# Editing a helical minibinder against ribonuclease VapC

The site on ribonuclease VapC from Clostridiales Family XVII. Incertae Sedis posed a problem of mixed chemistry. Its helices carried leucines and alanines among arginines and acidic residues, so a binder had to cover nonpolar surface while accommodating charges of both signs. All structures and binding effects described here were predicted by computation, and none was measured.

Target sequence: MAETVHVDANVILRLLLGEPEPQARAAEALFARAARGEFRIRIHPAVLAEVVYVLTSPRVAGLPRRRVTDALRALLTLDGVEVPDLEPTLAALRRFEETSLDWVDCLLLSYGPELPVYTFDEAVIRAGGRTP

Starting binder, 89 residues: DEDREEVHRLIREQKSPEFAANLKKNAEKLVRFLDRVSGGAAKIDLSGKSDAQIDRLVKDIFLALVIWLQSDDDKSRARFAAKAARIGR

Backbone model:
């Protein structure tokens, strides 16, 4: 019944980082409306990847992986928020926290052996990827 | 830490029918938790509020706790406290 909308990475970043304040408040209000059932917010995998990159980049926010994964795990499971593949995404957050692999590699690997990952990256091969 | 683990437990519990069946009791637990992690910035009184009002406050609290989870310096913690103070006003 409720419509589904996208948000871009900046909406999520304003929400989490809290500045600039007017945009942060607008993002908060948007997520609060979704939590009340006015619509659903779908977070596209590409948007999520951008958020992870920005939050962990030393040139930008430089947050430790554990802080990023803590916040995103909670965000993705709030009422009114969805991702296309919740369980693989949650598994990817655990893998990202526990390893030094890039986010996209963590996500691909977390779909399980039924969807093998082909790569030239030795670290990803050691984590279960296949050489082409 | 224990408080961060508690937030994740609460978010999982929030999705259960049992949470809704005990809405006011669970909301009181959340208000106490928020009060503690915000250093007393949140001034939320549940007395006299309807179930619908309490449900909205619970959702606002969870959103604030998501923001709290990524806080790791004095500036970000101060922003969280300011946000917490606005809940319920």
């Amino acid at each position: 019944m409720a419509e589904t909308v996208h948000v871009d990475a900046n909406v999520i970043l304003r929400l989490l980082l809290g500045e600039p304040e007017p945009q942060a408040r607008a993002a908060e209000a948007l997520f609060a409306r979704a939590a009340r059932g006015e619509f659903r917010i779908r977070i596209h995998p590409a948007v999520l990847a951008e958020v992870v990159y920005v939050l962990t980049s030393p040139r930008v926010a430089g947050l430790p992986r554990r802080r990023v994964t803590d916040a995103l795990r909670a965000l993705l499971t709030l009422d009114g928020v969805e991702v296309p593949d919740l369980e693989p995404t949650l598994a990817a957050l655990r893998r990202f926290e526990e390893t030094s692999l890039d986010w996209v590699d963590c996500l691909l690997l977390s779909y399980g052996p039924e969807l093998p990952v082909y790569t030239f990256d030795e670290a990803v091969i050691r984590a279960g990827g296949r050489t082409p | 830490d224990e408080d961060r683990e508690e937030v994740h437990r609460l978010i999982r519990e929030q999705k259960s029918p049992e949470f809704a069946a005990n809405l006011k009791k669970n909301a009181e637990k959340l208000v106490r938790f928020l009060d503690r992690v915000s250093g007393g910035a949140a001034k939320i009184d549940l007395s006299g509020k309807s179930d619908a009002q309490i449900d909205r406050l619970v959702k606002d609290i969870f959103l604030a706790l998501v923001i709290w989870l990524q806080s790791d310096d004095d500036k970000s913690r101060a922003r969280f406290a300011a946000k917490a103070a606005r809940i319920g006003r």

Each step was made on the working design, the best one up to that point, and compared with it.

## Helix 4 and its neighbors

The first step, D60F with L63R, was predicted to impair binding severely. On binder helix 4, Leu63 had rested against target Leu15, Glu28 and Phe31, while Asp60 only grazed target Ala32. The variant could not be placed reliably. A charge was plausibly a poor fit beside leucine and phenylalanine, although the two edits were not separated.

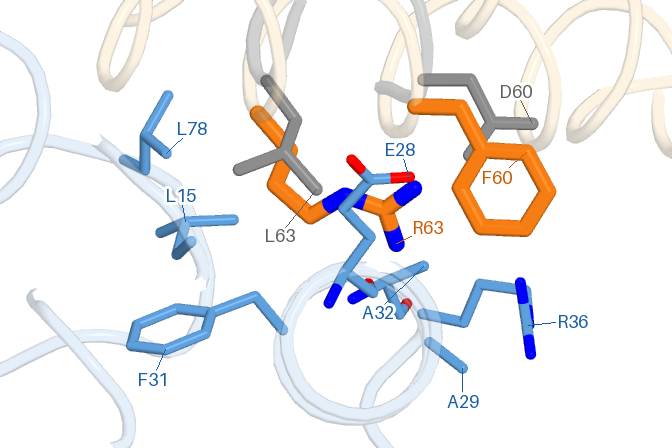
L63R and D60F laid onto the earlier pose near target Leu15, Phe31 and Ala32, with old side chains gray, new ones orange and target residues blue. The close-ups each come from a single predicted structure, whose polar contacts are dashed; only those that persist from model to model count as bonds in the text.

L63Y with K75H was also strongly disfavored by the calculation. No dependable pose emerged. Tyrosine may have been too bulky for the space that binder Leu63 filled, and a mostly neutral histidine was unlikely to preserve the salt bridge from Lys75, on binder helix 5, to target Glu19.

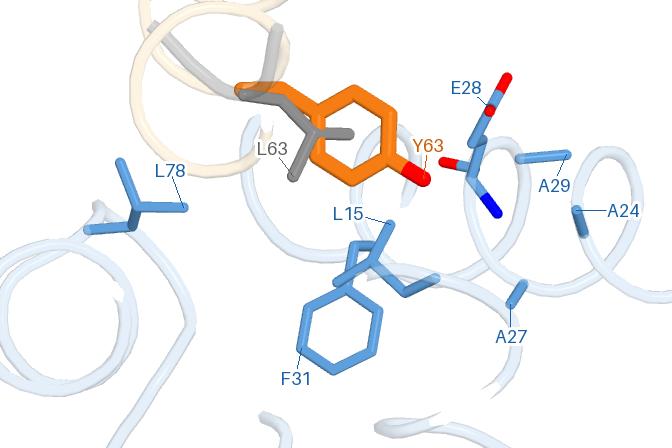
L63Y laid onto the earlier pose near target Leu15, Glu28 and Phe31.

The variant with I11W and L69Q was expected to be a weaker binder. Ile11, on binder helix 1, had leaned on target Ala74 and Thr77, whereas tryptophan made only glancing contact. Binder Gln69 still met target Asp70 but exchanged leucine's packing against target Ala71 for a backbone hydrogen bond. The new polar contact apparently did not repay the lost packing.

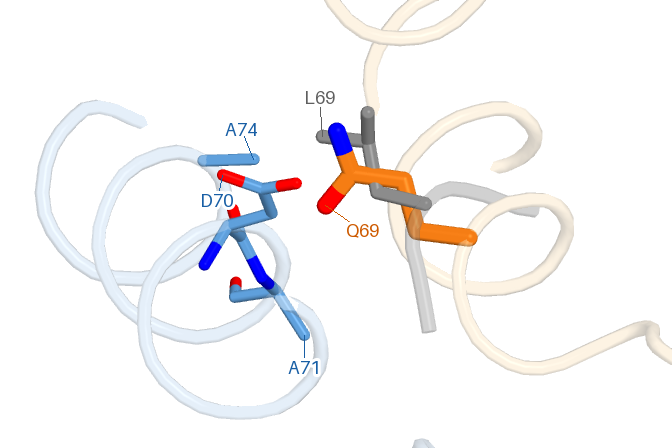
L69Q beside target Asp70, Ala71 and Ala74.

## Helix 1 and the end of helix 4

R4E with F62Y was predicted to impair binding greatly. Binder Arg4 had lain against the like-charged target Arg67. Glutamate formed a salt bridge there but also approached target Asp70, trading one possible repulsion for another. Binder residue 62 only brushed target Leu78 with either ring. These contacts did not explain so large a loss.

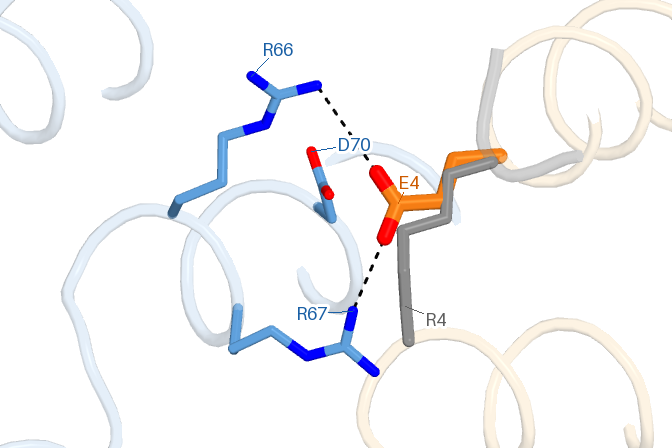
R4E near target Arg66, Arg67 and Asp70.

The calculation disfavored H8M with V66I. Binder His8 had touched target Asp70, Arg73 and Ala74, and methionine gave up Asp70. Binder Ile66 met target Ala74, Leu75 and Leu78 just as valine had, so its extra carbon found no new partner. Either edit could have been responsible.

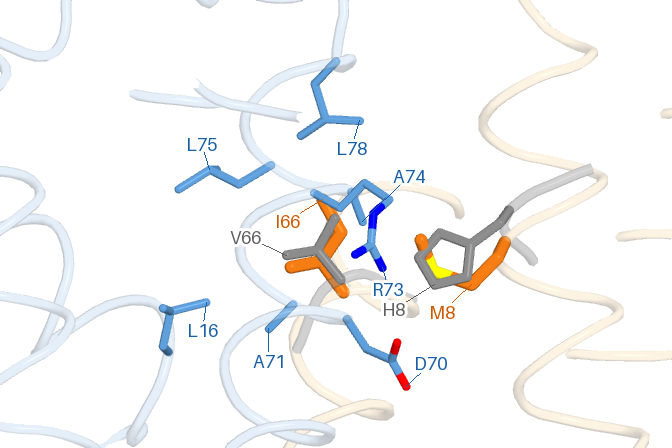
V66I and H8M among target Asp70, Arg73, Ala74, Leu75 and Leu78.

Q70Y with R86Y was expected to give a weaker binder. Binder Tyr70 lost glutamine's hydrogen bond to the target Leu16 backbone but reached further into a cluster formed by target Leu16, Leu17, Leu55 and Leu63. On binder helix 5, Arg86 had formed a salt bridge with target Glu28, while Tyr86 found no lasting partner. That loss may have masked any benefit of the added packing.

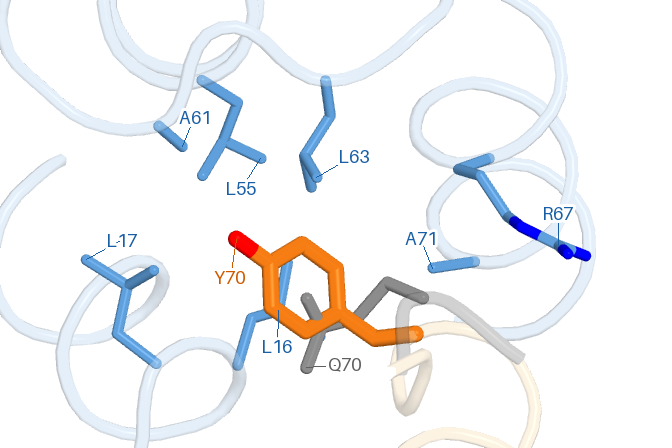
Q70Y among target Leu16, Leu17, Leu55 and Leu63.

Together, H8L and R86K were predicted to impair binding. Binder Leu8 kept only target Asp70 among histidine's partners, and binder Lys86 no longer held target Arg25 or Glu28. Since lysine retained the charge, arginine's reach or its guanidinium group may have been needed for those contacts.

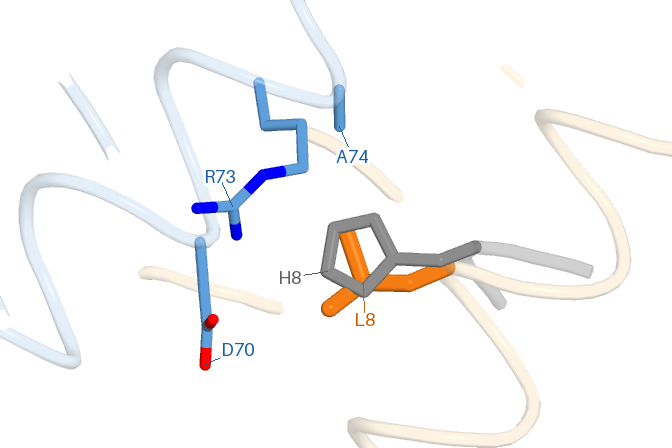
H8L facing target Asp70, Arg73 and Ala74.

L69A with K83E was heavily disfavored by the calculation, and the complex could not be modelled with confidence. Alanine removed most of the binder side chain that had covered target Asp70 and Ala71. Binder Lys83 had paired with target Glu28, so reversing its charge probably introduced repulsion.

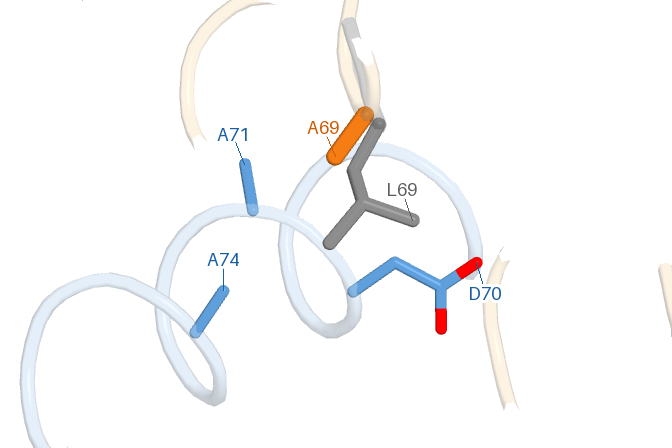
L69A near target Asp70, Ala71 and Ala74.

With H8E and F62Y, the design was expected to be a weaker binder. Binder Glu8 gained a salt bridge to target Arg73 but sat near the acidic target Asp70 and lost histidine's packing. Binder Tyr62 again only skimmed target Leu78. As with R4E, an acid reaching an arginine here also met the neighboring aspartate.

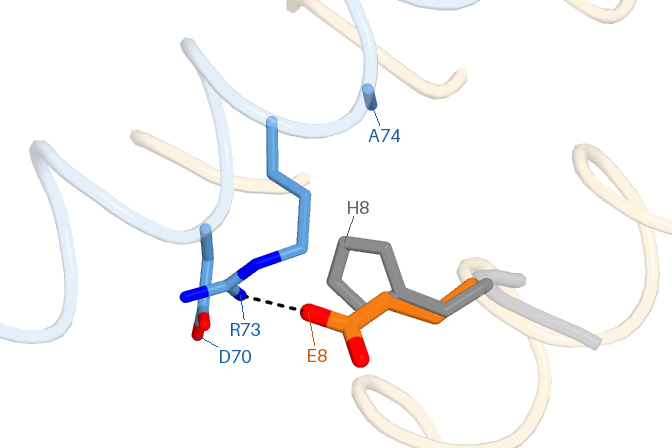
H8E beside target Asp70 and Arg73.

L69K with K75H was predicted to impair binding sharply. No reliable pose was available to inspect. The edits put a charge where binder Leu69 had covered target Ala71 and removed the lysine paired with target Glu19. Any attraction between the new lysine and target Asp70 was apparently insufficient.

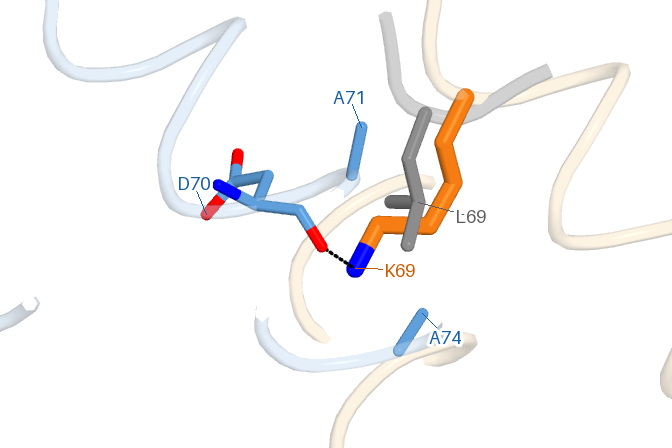
L69K near target Asp70 and Ala71.

The calculation strongly disfavored I67M with L69D. Binder Ile67 had contacted target Leu15, but the variant's placement was too uncertain to show what methionine did. Aspartate at binder position 69 probably both sacrificed nonpolar packing and repelled target Asp70.

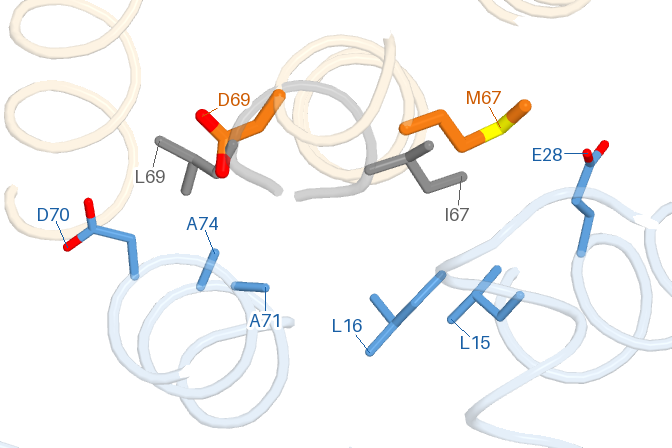
L69D and I67M near target Leu15, Glu28, Asp70 and Ala71.

H8D with Q70H was expected to yield a weaker binder. Binder Asp8 lost histidine's packing and brought its negative charge close to target Asp70. Binder His70 preserved the hydrogen bond to the target Leu16 backbone but no longer rested on target Ala71. Both changes could have contributed.

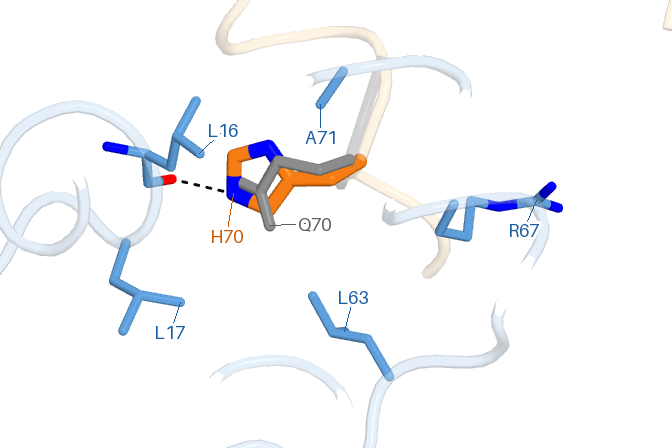
Q70H beside target Leu16, Leu17 and Ala71.

## The rim near target Thr77 and Glu28

K15L with D60N was predicted to impair binding severely. Binder Lys15 had hydrogen-bonded to the backbone of target Thr77, which a leucine side chain could not do, and D60N removed a binder charge near target Ala32. Without a trustworthy pose, the cause remained uncertain. The working design was still the starting sequence.

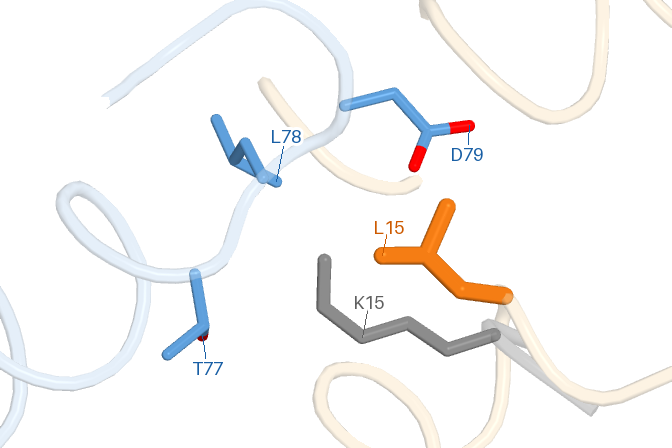
K15L laid onto the earlier pose near target Thr77, Leu78 and Asp79.

V58I with K83I was predicted to improve binding. Binder residue 58 had no persistent target contact before or after. Binder Ile83 still lay against target Glu28, without lysine's salt bridge. Elsewhere, binder Leu63 gained target Ala32 and binder Ile67 gained target Glu28, while binder Leu69 loosened and Gln70 moved its hydrogen bond to the target Arg67 backbone. Helix 4 may have settled differently, but neither edit could be credited alone. Both entered the working design.

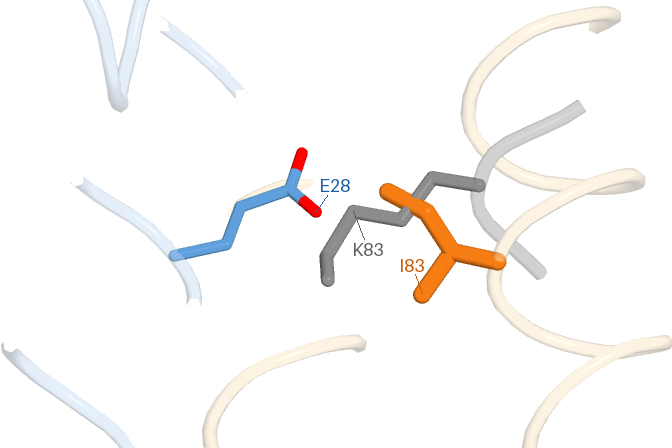
K83I beside target Glu28.

## The leucine cluster and adjoining loop

The variant with L69M and Q70F was expected to be a stronger binder. Binder Met69 restored packing against target Asp70 and Ala71. Binder Phe70 kept glutamine's contact with target Ala71 and spread across target Leu16, Leu17, Leu55, Leu63, Arg67 and Val68, while its backbone hydrogen-bonded to that arginine. A nonpolar ring plausibly suited these leucines. Tyrosine had reached them too, but it carried a hydroxyl and had come with the loss of binder Arg86. Both edits were carried forward.

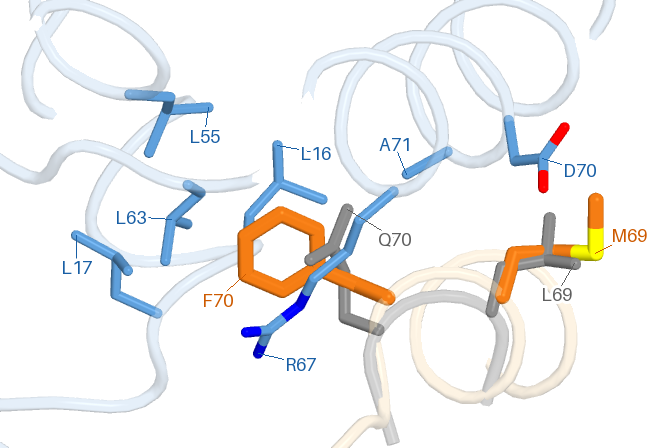
Q70F and L69M among target Leu16, Leu17, Leu55, Leu63, Asp70 and Ala71.

D72E with R79S was strongly disfavored by the calculation. In the binder loop, Glu72 kept aspartate's salt bridge to target Arg67. Binder Arg79 had hydrogen-bonded to the backbones of target Leu15 and Leu16, rested on Gly18 and paired with Glu28, whereas serine scarcely reached the glycine. Loss of this network was the likelier cause.

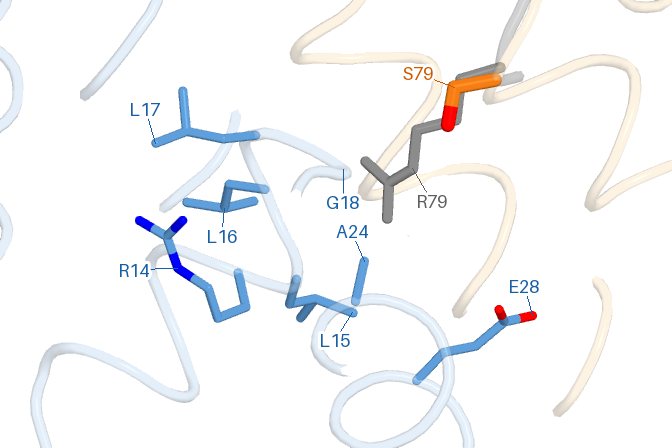
R79S near target Leu15, Leu16, Gly18 and Glu28.

## The flanks of the interface

K59Y with K75R was predicted to impair binding. Binder Tyr59 added target Arg36 to lysine's contact with target Ala35, and binder Arg75 maintained the salt bridge to target Glu19. Binder Ile67 shifted from target Leu15 to Glu28. The contacts offered no clear explanation.

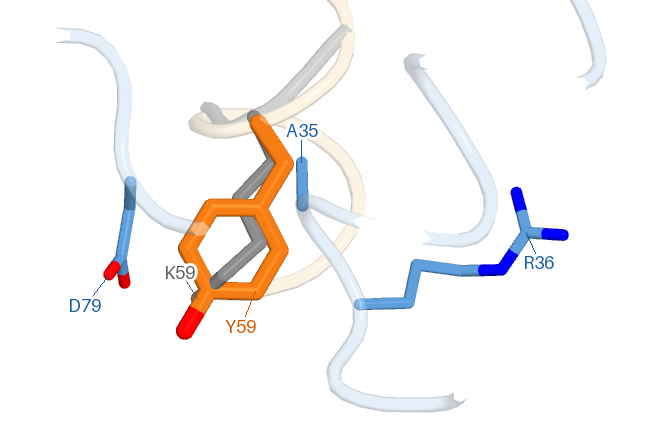
K59Y near target Ala35, Arg36 and Asp79.

The calculation favored H8Y with M69I. Binder His8 had been touching target Arg73 and Ala74, whereas tyrosine spanned Arg73 and Thr77, and binder Arg12 also reached that threonine. Binder Ile69 kept methionine's contacts with target Asp70 and Ala71. The larger ring may have seated helix 1 better, although isoleucine's shape could also have helped. Both edits joined the working design.

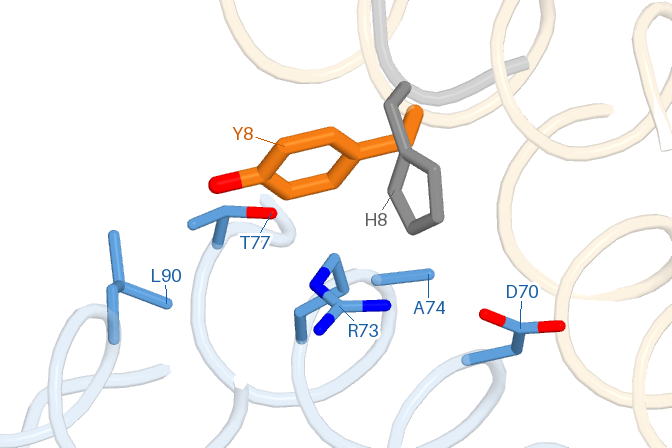
H8Y beside target Arg73, Ala74 and Thr77.

R56A with K75Y was predicted to leave binding about the same. Alanine removed a binder charge from beside target Arg36, along with most of that contact, and binder Asp60 gained a salt bridge to this arginine. Binder Tyr75 exchanged the salt bridge with target Glu19 for packing and a backbone hydrogen bond at target Gly18. Gains and losses may have cancelled, and neither edit was kept.

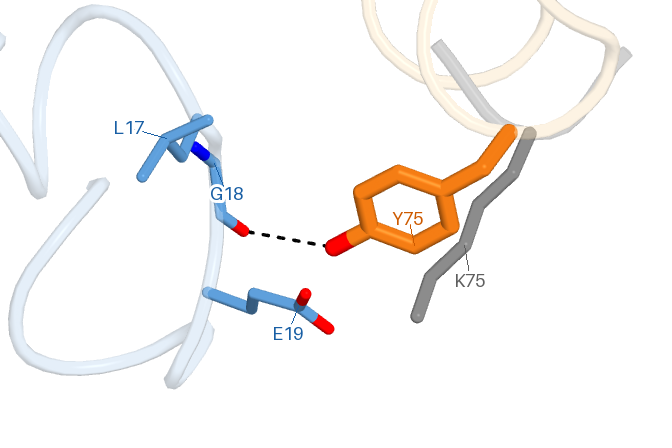
K75Y beside target Leu17, Gly18 and Glu19.

## The interface as a whole

The best design overall carried H8Y, V58I, L69I, Q70F and K83I, and was expected to be a much stronger binder than the start.

Final sequence: DEDREEVYRLIREQKSPEFAANLKKNAEKLVRFLDRVSGGAAKIDLSGKSDAQIDRLIKDIFLALVIWIFSDDDKSRARFAAIAARIGR

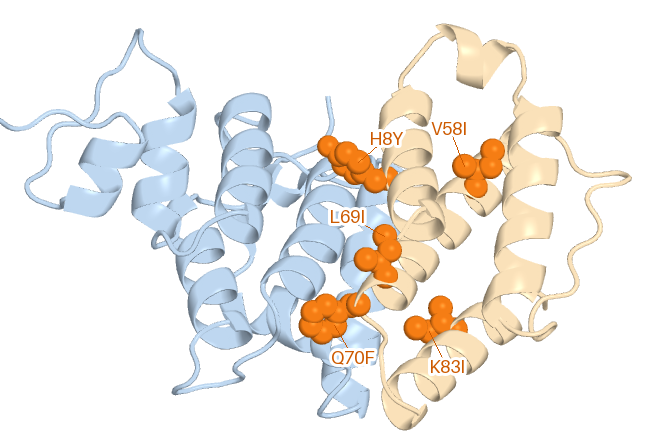
The final complex, with the target pale blue, the binder pale orange and side chains that differ from the start as orange spheres.

Because edits came in pairs, the preferences of single positions remained inferences. The predictions favored a nonpolar face on binder helix 4: Leu63 against target Phe31, Val66 against target Leu75 and Leu78, isoleucine or methionine at 69 over target Ala71, and Phe70 in the target's leucine cluster. Around it, they favored binder Tyr8 across target Arg73 and Thr77, with binder Arg79 and Arg86 pairing with target Glu28 and binder Ile83 lying alongside.

The changes to avoid, by these predictions, were arginine or tyrosine at binder position 63, small, polar or charged residues at 69, acids at 4, 8 or 83 near the target's own acids, and replacement of binder Lys15, Arg79 or Arg86. A new salt bridge was not enough to make a variant favored. The calculation preferred designs that extended nonpolar packing while keeping the helix 5 arginines in place.